Mutating a minibinder against a FAS1 domain-containing protein

The target was a bacterial FAS1 domain-containing protein.

Target sequence: MLNDSKVIITDIVGSNGVVHVIDKVLLPPSDSPEPAVSLPSVVDIAVDDGRFTTLVAALGAADLVETLSGPGPFTVFAPTDDAFNALPEGTVEGLLEDIPALTDVLTYHVVSGSVLAETVLGLDSATTLQGADVNISVMGSDVMLNDSKVIITDIVGSNGVVHVIDKVLMPPS

Starting minibinder sequence: SDDDEESDEEIRKRLKRLVKALVKVARKRGISPKDFLKYMAKIFKKRNPKKGNKRIKIFIRLMEEFIEKS

Co-folded model of the target and the binder:
């Protein structure tokens, strides 16, 4: 009968994988609490919000939804639809038709790790998944990522954090 | 407040352009625009718990109009 763990370390080599550690514990479920409710992922946060329809559609077109729904942690600097609309006419359409370029732009909005606003304020830059850095500065009371302003911080999800920005980040050439 | 938000007309216009761009993406990849827009709409429908989110509703409707028309 399987169970726990106990017996646990019968083999060091991870037979441990055996286990199932999980279940048991699981086991105690019961009167116990209901199953833990997962927070939405960073992608789910962007979908649920409604201000990021362009971002989510772009992620879907670049096949990045699965990646950013997977295990993180990720920090996503999410431009609003207004931010995309402020780009020169045709820019979003051009990126959607050039998936490698779109992927570069999208991954420039992602940093590995859970980088909360208070950590952002302590940094001069952050290296994105695209590979280039985003510069971090303070202008007046605003936190700037390059020339984009962070307008909402610390939207915590199951696999990371979302910070809302008012201008699309464009990677350096 | 939403004083910085786009008007409903601007939102619909932008979302129509986005749908057209997604159709072009599908064609360039050699996949059915209808199937691609179904996939896209599914992403939004799965996670739209808020009633009344107008951008999401407009976007889903525009994609569905294309799917029904094609």
């Amino acid at each position: 009968m399987l169970n726990d763990s106990k017996v646990i370390i019968t083999d060091i080599v991870g037979s441990n994988g055996v286990v199932h550690v999980i279940d048991k514990v699981l086991l105690p479920p019961s009167d116990s609490p209901e199953p833990a409710v997962s927070l939405p992922s960073v992608v789910d946060i962007a979908v649920d919000d409604g201000r990021f329809t362009t971002l989510v559609a772009a992620l879907g077109a670049a096949d990045l939804v699965e990646t950013l729904s997977g295990p993180g942690p990720f920090t996503v600097f999410a431009p609003t639809d207004d931010a995309f609309n402020a780009l020169p006419e045709g820019t979003v359409e051009g990126l959607l038709e050039d998936i490698p370029a779109l992927t570069d732009v999208l991954t420039y909005h992602v940093v590995s790790g859970s980088v909360l606003a208070e950590t952002v304020l302590g940094l001069d830059s952050a290296t994105t998944l695209q590979g280039a850095d985003v510069n971090i500065s303070v202008m007046g009371s605003d936190v700037m990522l390059n020339d984009s302003k962070v307008i909402i911080t610390d939207i915590v999800g199951s696999n990371g954090v979302v910070h809302v920005i008012d201008k699309v980040l464009m990677p350096p050439s | 407040s939403d004083d910085d938000e786009e008007s409903d007309e601007e939102i619909r216009k932008r979302l129509k352009r986005l749908v057209k761009a997604l159709v072009k993406v599908a064609r360039k990849r050699g996949i059915s625009p209808k199937d691609f827009l179904k996939y896209m709409a599914k992403i939004f429908k799965k996670r739209n718990p808020k009633k009344g989110n107008k951008r999401i509703k407009i976007f889903i409707r525009l994609m569905e109009e294309f799917i029904e028309k094609s």

All structures and effects on binding described here were computed, not measured.

Trial 1. The variant with M to Y at position 40 and F to Y at position 44 looked, in prediction, like a far worse binder than the starting design, which remained the template. In the binder's second helix, M40 had rested on target A57 and G60, and F44 on target T53 and V56. The variant could not be placed reliably. Larger, more polar side chains may have suited this patch poorly, but neither mutation was tested alone.

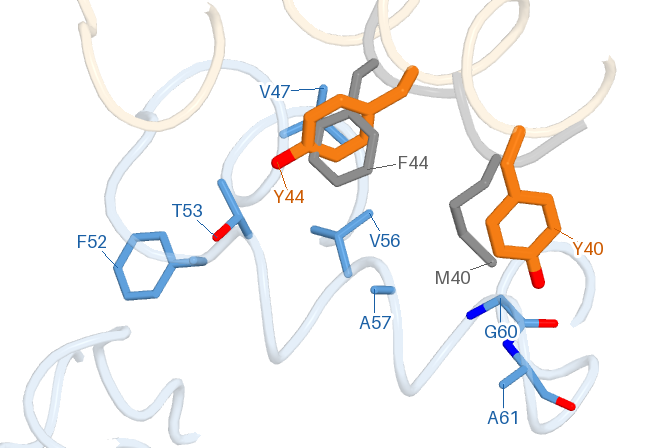
M to Y at position 40 and F to Y at position 44, laid onto the template's pose, with old side chains gray, new ones orange, and target residues including T53, V56, A57 and G60 blue. These views use one predicted model apiece and draw its polar contacts as dashes; only those that persist from model to model count as bonds in the text.

Trial 2. Changing F to W at position 44 was predicted to compromise binding. Tryptophan kept the phenylalanine's contacts with target T53 and V56 and also reached V47 and A57. That wider footprint did not explain the decline, and the template kept F44.

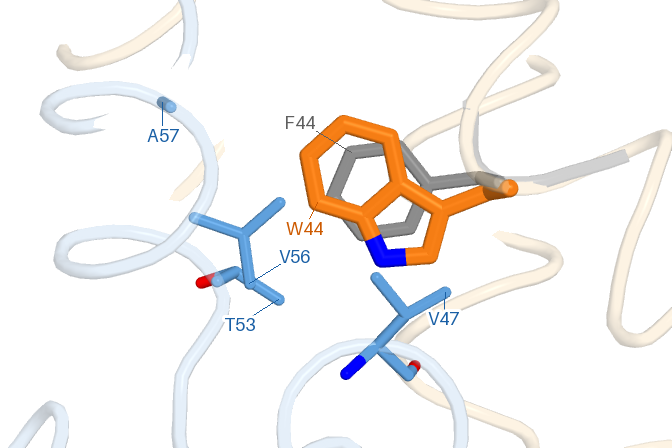
F to W at position 44 beside target V47, T53, V56 and A57, with the template laid onto the new pose.

Trial 3. With L to Y at position 15, predicted affinity trailed that of the template. This first-helix leucine had leaned on target T53. Tyrosine did too and added a hydrogen bond to it, but binder R55 lost contact with target G50. The larger ring may have disturbed nearby packing, and L15 stayed.

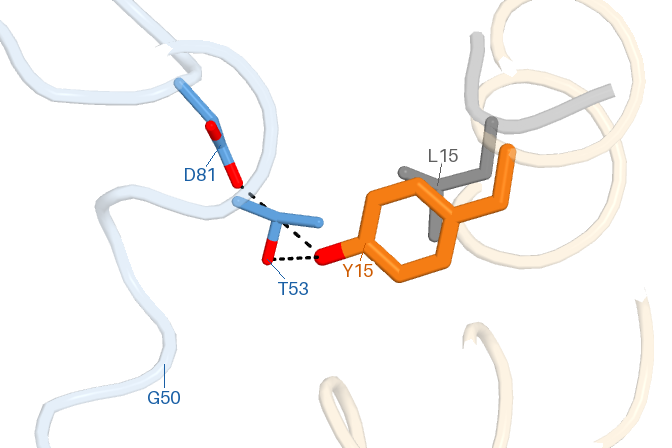
L to Y at position 15, with target G50, T53 and D81.

Trial 4. For V to P at position 25 with M to Y at position 40, the computed verdict was strongly destabilizing for binding. Binder V25 had touched target L96, and M40 target A57 and G60; the variant had no dependable bound structure and was dropped. Proline may have disrupted the first helix, and Y40 had also featured in trial 1, but their effects could not be separated.

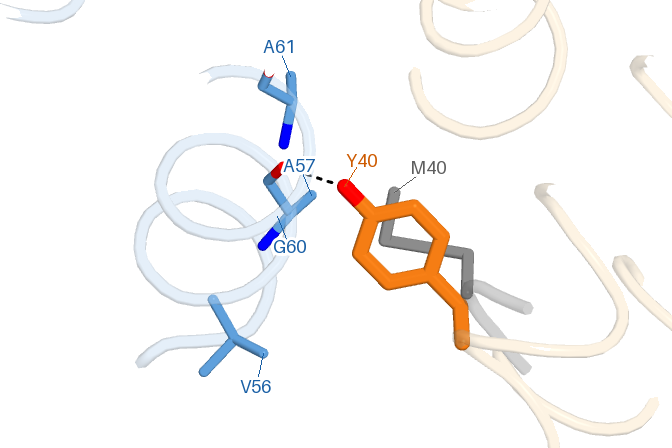
M to Y at position 40, with target V56, A57, G60 and A61.

Trial 5. The mutation L to N at position 18 greatly destabilized the modelled complex. Although this first-helix leucine had only grazed target T53, T54, A57 and L96, no trustworthy pose emerged with asparagine. The leucine may have supported the helix and its packing in a way that a short polar side chain could not. It was retained.

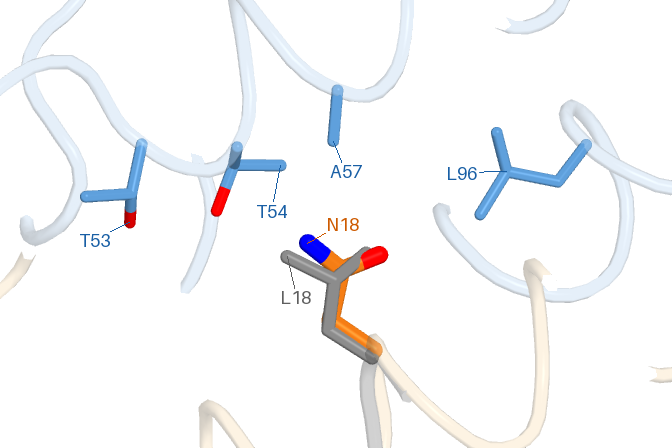
L to N at position 18, laid onto the template's pose near target T53, T54, A57 and L96.

Trial 6. The variant with A to M at position 21 looked like a better binder than the template in prediction. From the first helix, alanine had reached only target E93, whereas methionine lay against V92, E93 and L96. Its long, flexible side chain probably covered hydrophobic surface that a methyl group left open. This variant became the template.

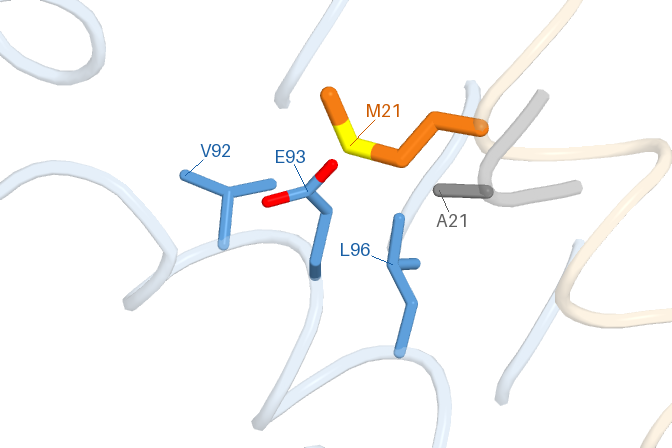
A to M at position 21, with target V92, E93 and L96.

Trial 7. Changing R to Y at position 14 was predicted to improve binding. The first-helix arginine had formed a salt bridge with target D82. Tyrosine instead hydrogen-bonded to target T54 and rested against D81 and N85. Binder R17 also gained a hydrogen bond to target N85, and binder R55 one to the backbone of target G50. A ring able to both pack and hydrogen-bond apparently suited this polar patch, and Y14 joined M21 in the template.

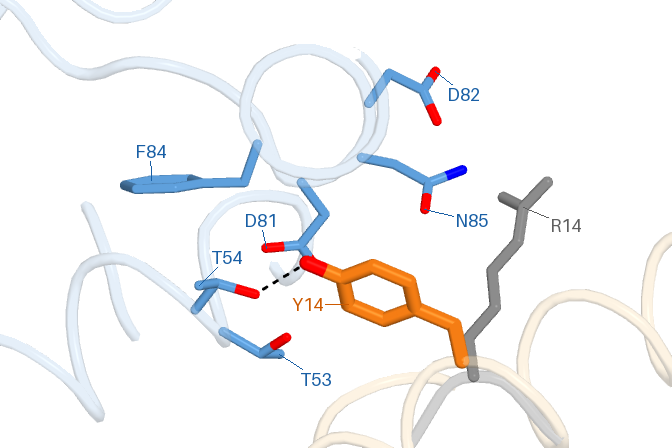
R to Y at position 14, with target residues including T54, D81, D82 and N85.

Trial 8. With K to R at position 24 and I to M at position 31, predicted affinity roughly equalled that of the template. Arginine reproduced the lysine's packing and salt bridge with target E93, while loop position 31 made no lasting target contact with either side chain. Preserving the charge probably preserved the interaction. Neither mutation was carried forward.

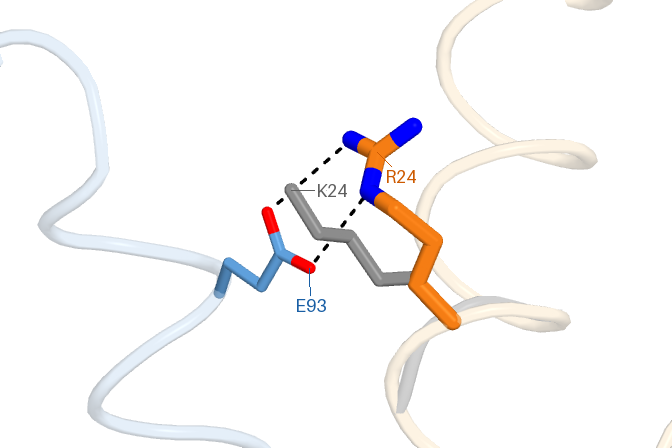
K to R at position 24 beside target E93, with the template laid onto the new pose.

Trial 9. For L to P at position 18, the computed verdict was severely destabilizing for binding. In this template the leucine sat against target T53 and A57, but the proline variant could not be positioned with confidence. Proline lacks the backbone amide hydrogen that helices rely on, so it plausibly distorted the first helix. L18 stayed.

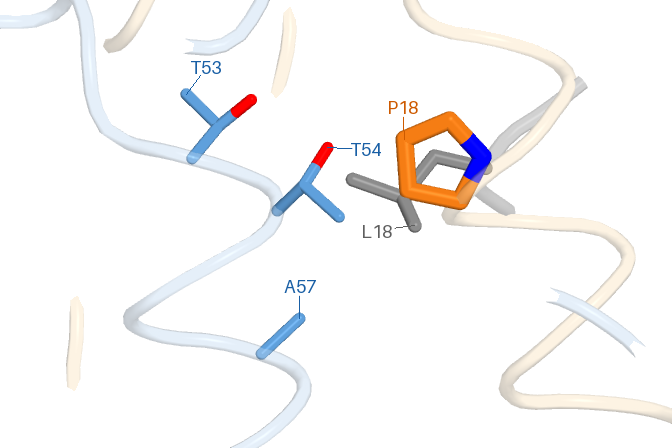
L to P at position 18, laid onto the template's pose near target T53, T54 and A57.

Trial 10. Together, L to V at position 15 and R to V at position 55 greatly destabilized the modelled complex. V15 lost the leucine's steady contact with target T53. In the third helix, R55 had hydrogen-bonded to the target G50 backbone and formed a salt bridge with D81, whereas V55 merely brushed G50 and T53. Binder Y14 gained a hydrogen bond to target D81, but the valines were probably too short to maintain this region. The template was unchanged.

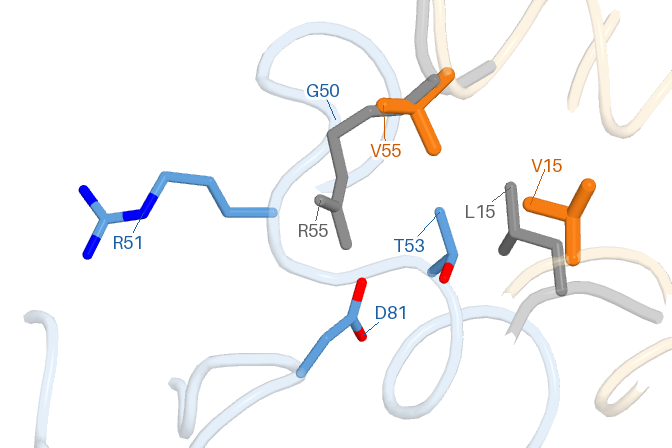
L to V at position 15 and R to V at position 55, with target G50, R51, T53 and D81.

Trial 11. The variant with L to R at position 15 and R to L at position 55 looked, as modelled, like a much worse binder than the template. R15 touched target T53, hydrogen-bonded to it and to the G50 backbone, and formed a salt bridge with D81. L55 lay on target G50 without the former arginine's polar bonds, and binder R17 lost its hydrogen bond to target N85. Relocating the charge apparently could not replace the original arrangement, so the pair was discarded.

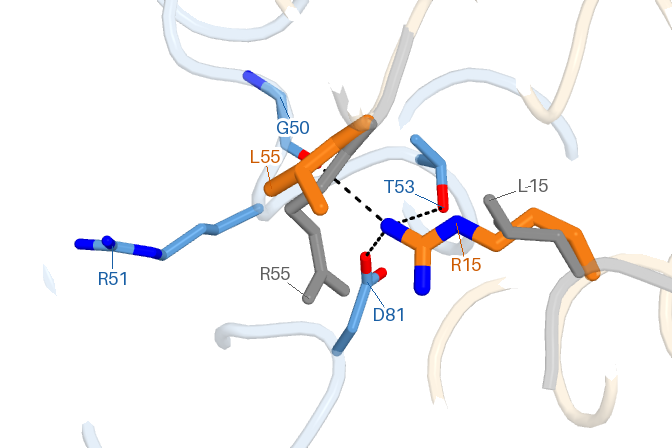
L to R at position 15 and R to L at position 55, with target G50, R51, T53 and D81.

Trial 12. Changing L to M at position 18 was predicted to weaken binding. Methionine contacted target T54 in place of the leucine's T53 and A57. Taken with the larger losses for asparagine and proline, this suggested that the site favored a helix-forming hydrophobic residue, and leucine's branched shape in particular. The template kept L18.

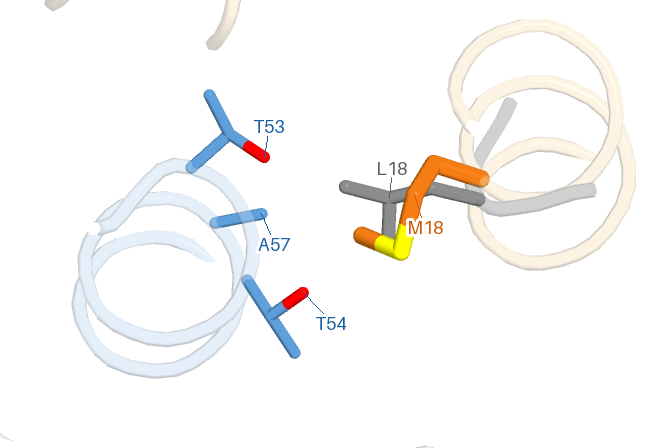
L to M at position 18, with target T53, T54 and A57.

Trial 13. With Y to L at position 14 and F to K at position 36, predicted affinity fell far behind that of the template. Binder Y14 had engaged target T54, D81 and N85, and second-helix F36 had covered target A61. The variant gave no reliable pose and was set aside. Losing the tyrosine's hydrogen bond, placing a charge at a nonpolar contact, or both could have been responsible.

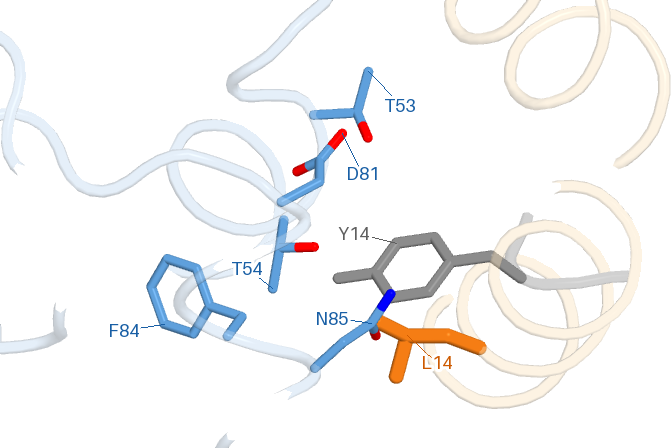
Y to L at position 14, with target residues including T54, D81 and N85.

Trial 14. For R to K at position 29, the computed verdict was destabilizing for binding. Lysine kept this first-helix arginine's hydrogen bond to the backbone of target A61 and added a salt bridge with target D63. These contacts did not account for the loss, and R29 remained.

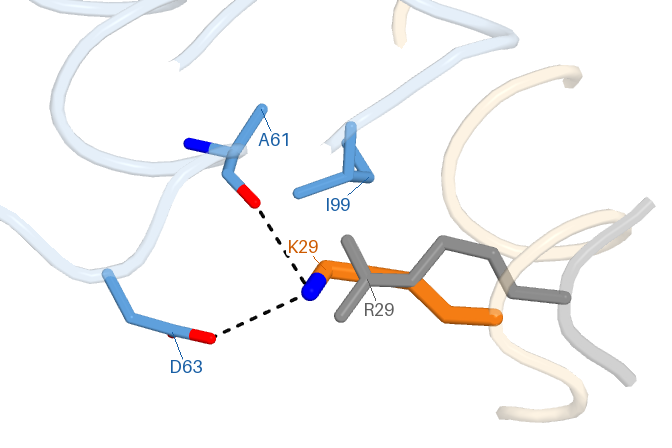
R to K at position 29, with target A61, D63 and I99.

Trial 15. Together, D to Y at position 2 and E to Y at position 6 stabilized the modelled complex. Neither acidic residue in the binder's N-terminal loop had held a steady target contact. Y2 now lay against target R51, and Y6 touched and hydrogen-bonded to target D82, although binder R55 lost its hydrogen bond to the target G50 backbone. The pair may have helped by extending the interface or by reducing negative charge near an acidic target. Both were kept, with their separate contributions unknown.

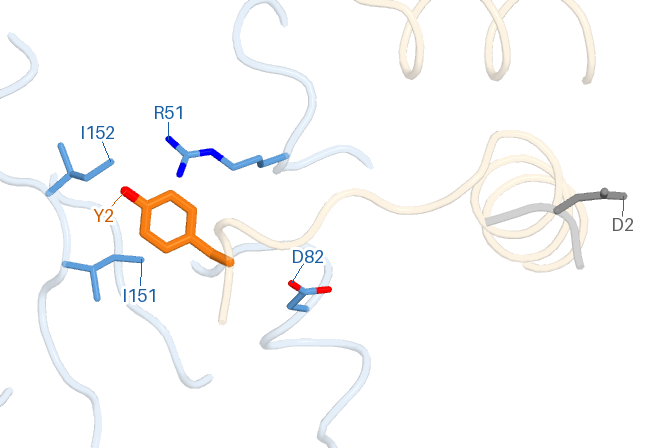
D to Y at position 2 near target R51 and D82, with the template laid onto the new pose.

The best design overall came from trial 15. It carried the new residues Y2, Y6, Y14 and M21, had a confidently modelled interface, and was predicted to bind far better than the starting design.

Final sequence: SYDDEYSDEEIRKYLKRLVKMLVKVARKRGISPKDFLKYMAKIFKKRNPKKGNKRIKIFIRLMEEFIEKS

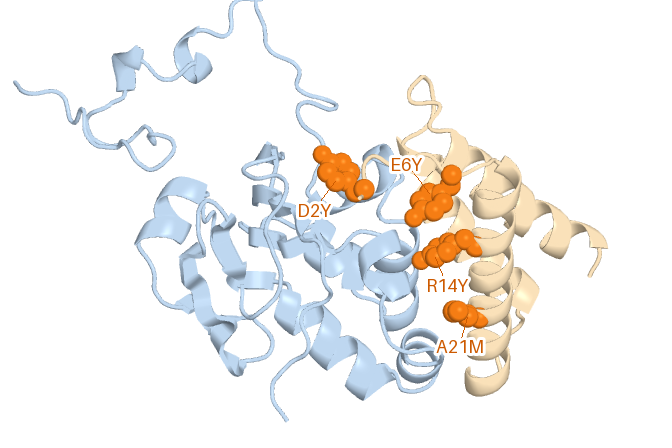
The whole final complex, with the target pale blue, the binder pale orange, and side chains that differ from the start as orange spheres.

The predictions favored a hydrophobic binder face over the target stretch from T53 to A61, built from L15, L18, L22, F36, Y39, M40, F44 and F59. Leucine at 15 and 18 and phenylalanine at 44 outperformed every single replacement tried. Beside that face, they favored a long hydrophobic side chain at binder position 21, reaching target V92 and L96.

At the polar edge, they favored tyrosine at binder position 14, facing target T54, D81 and N85, and the tyrosine pair at 2 and 6, facing target R51 and D82. The final model also paired positive binder residues with target acids, K28 with E97 and R47 with D44.

The predictions disfavored proline in the first helix, asparagine at position 18, lysine at 29, the paired mutations containing Y40, and replacing L15 and R55 or Y14 and F36 together. Added contacts alone were a poor guide, since W44 and K29 each made new ones yet lowered predicted binding.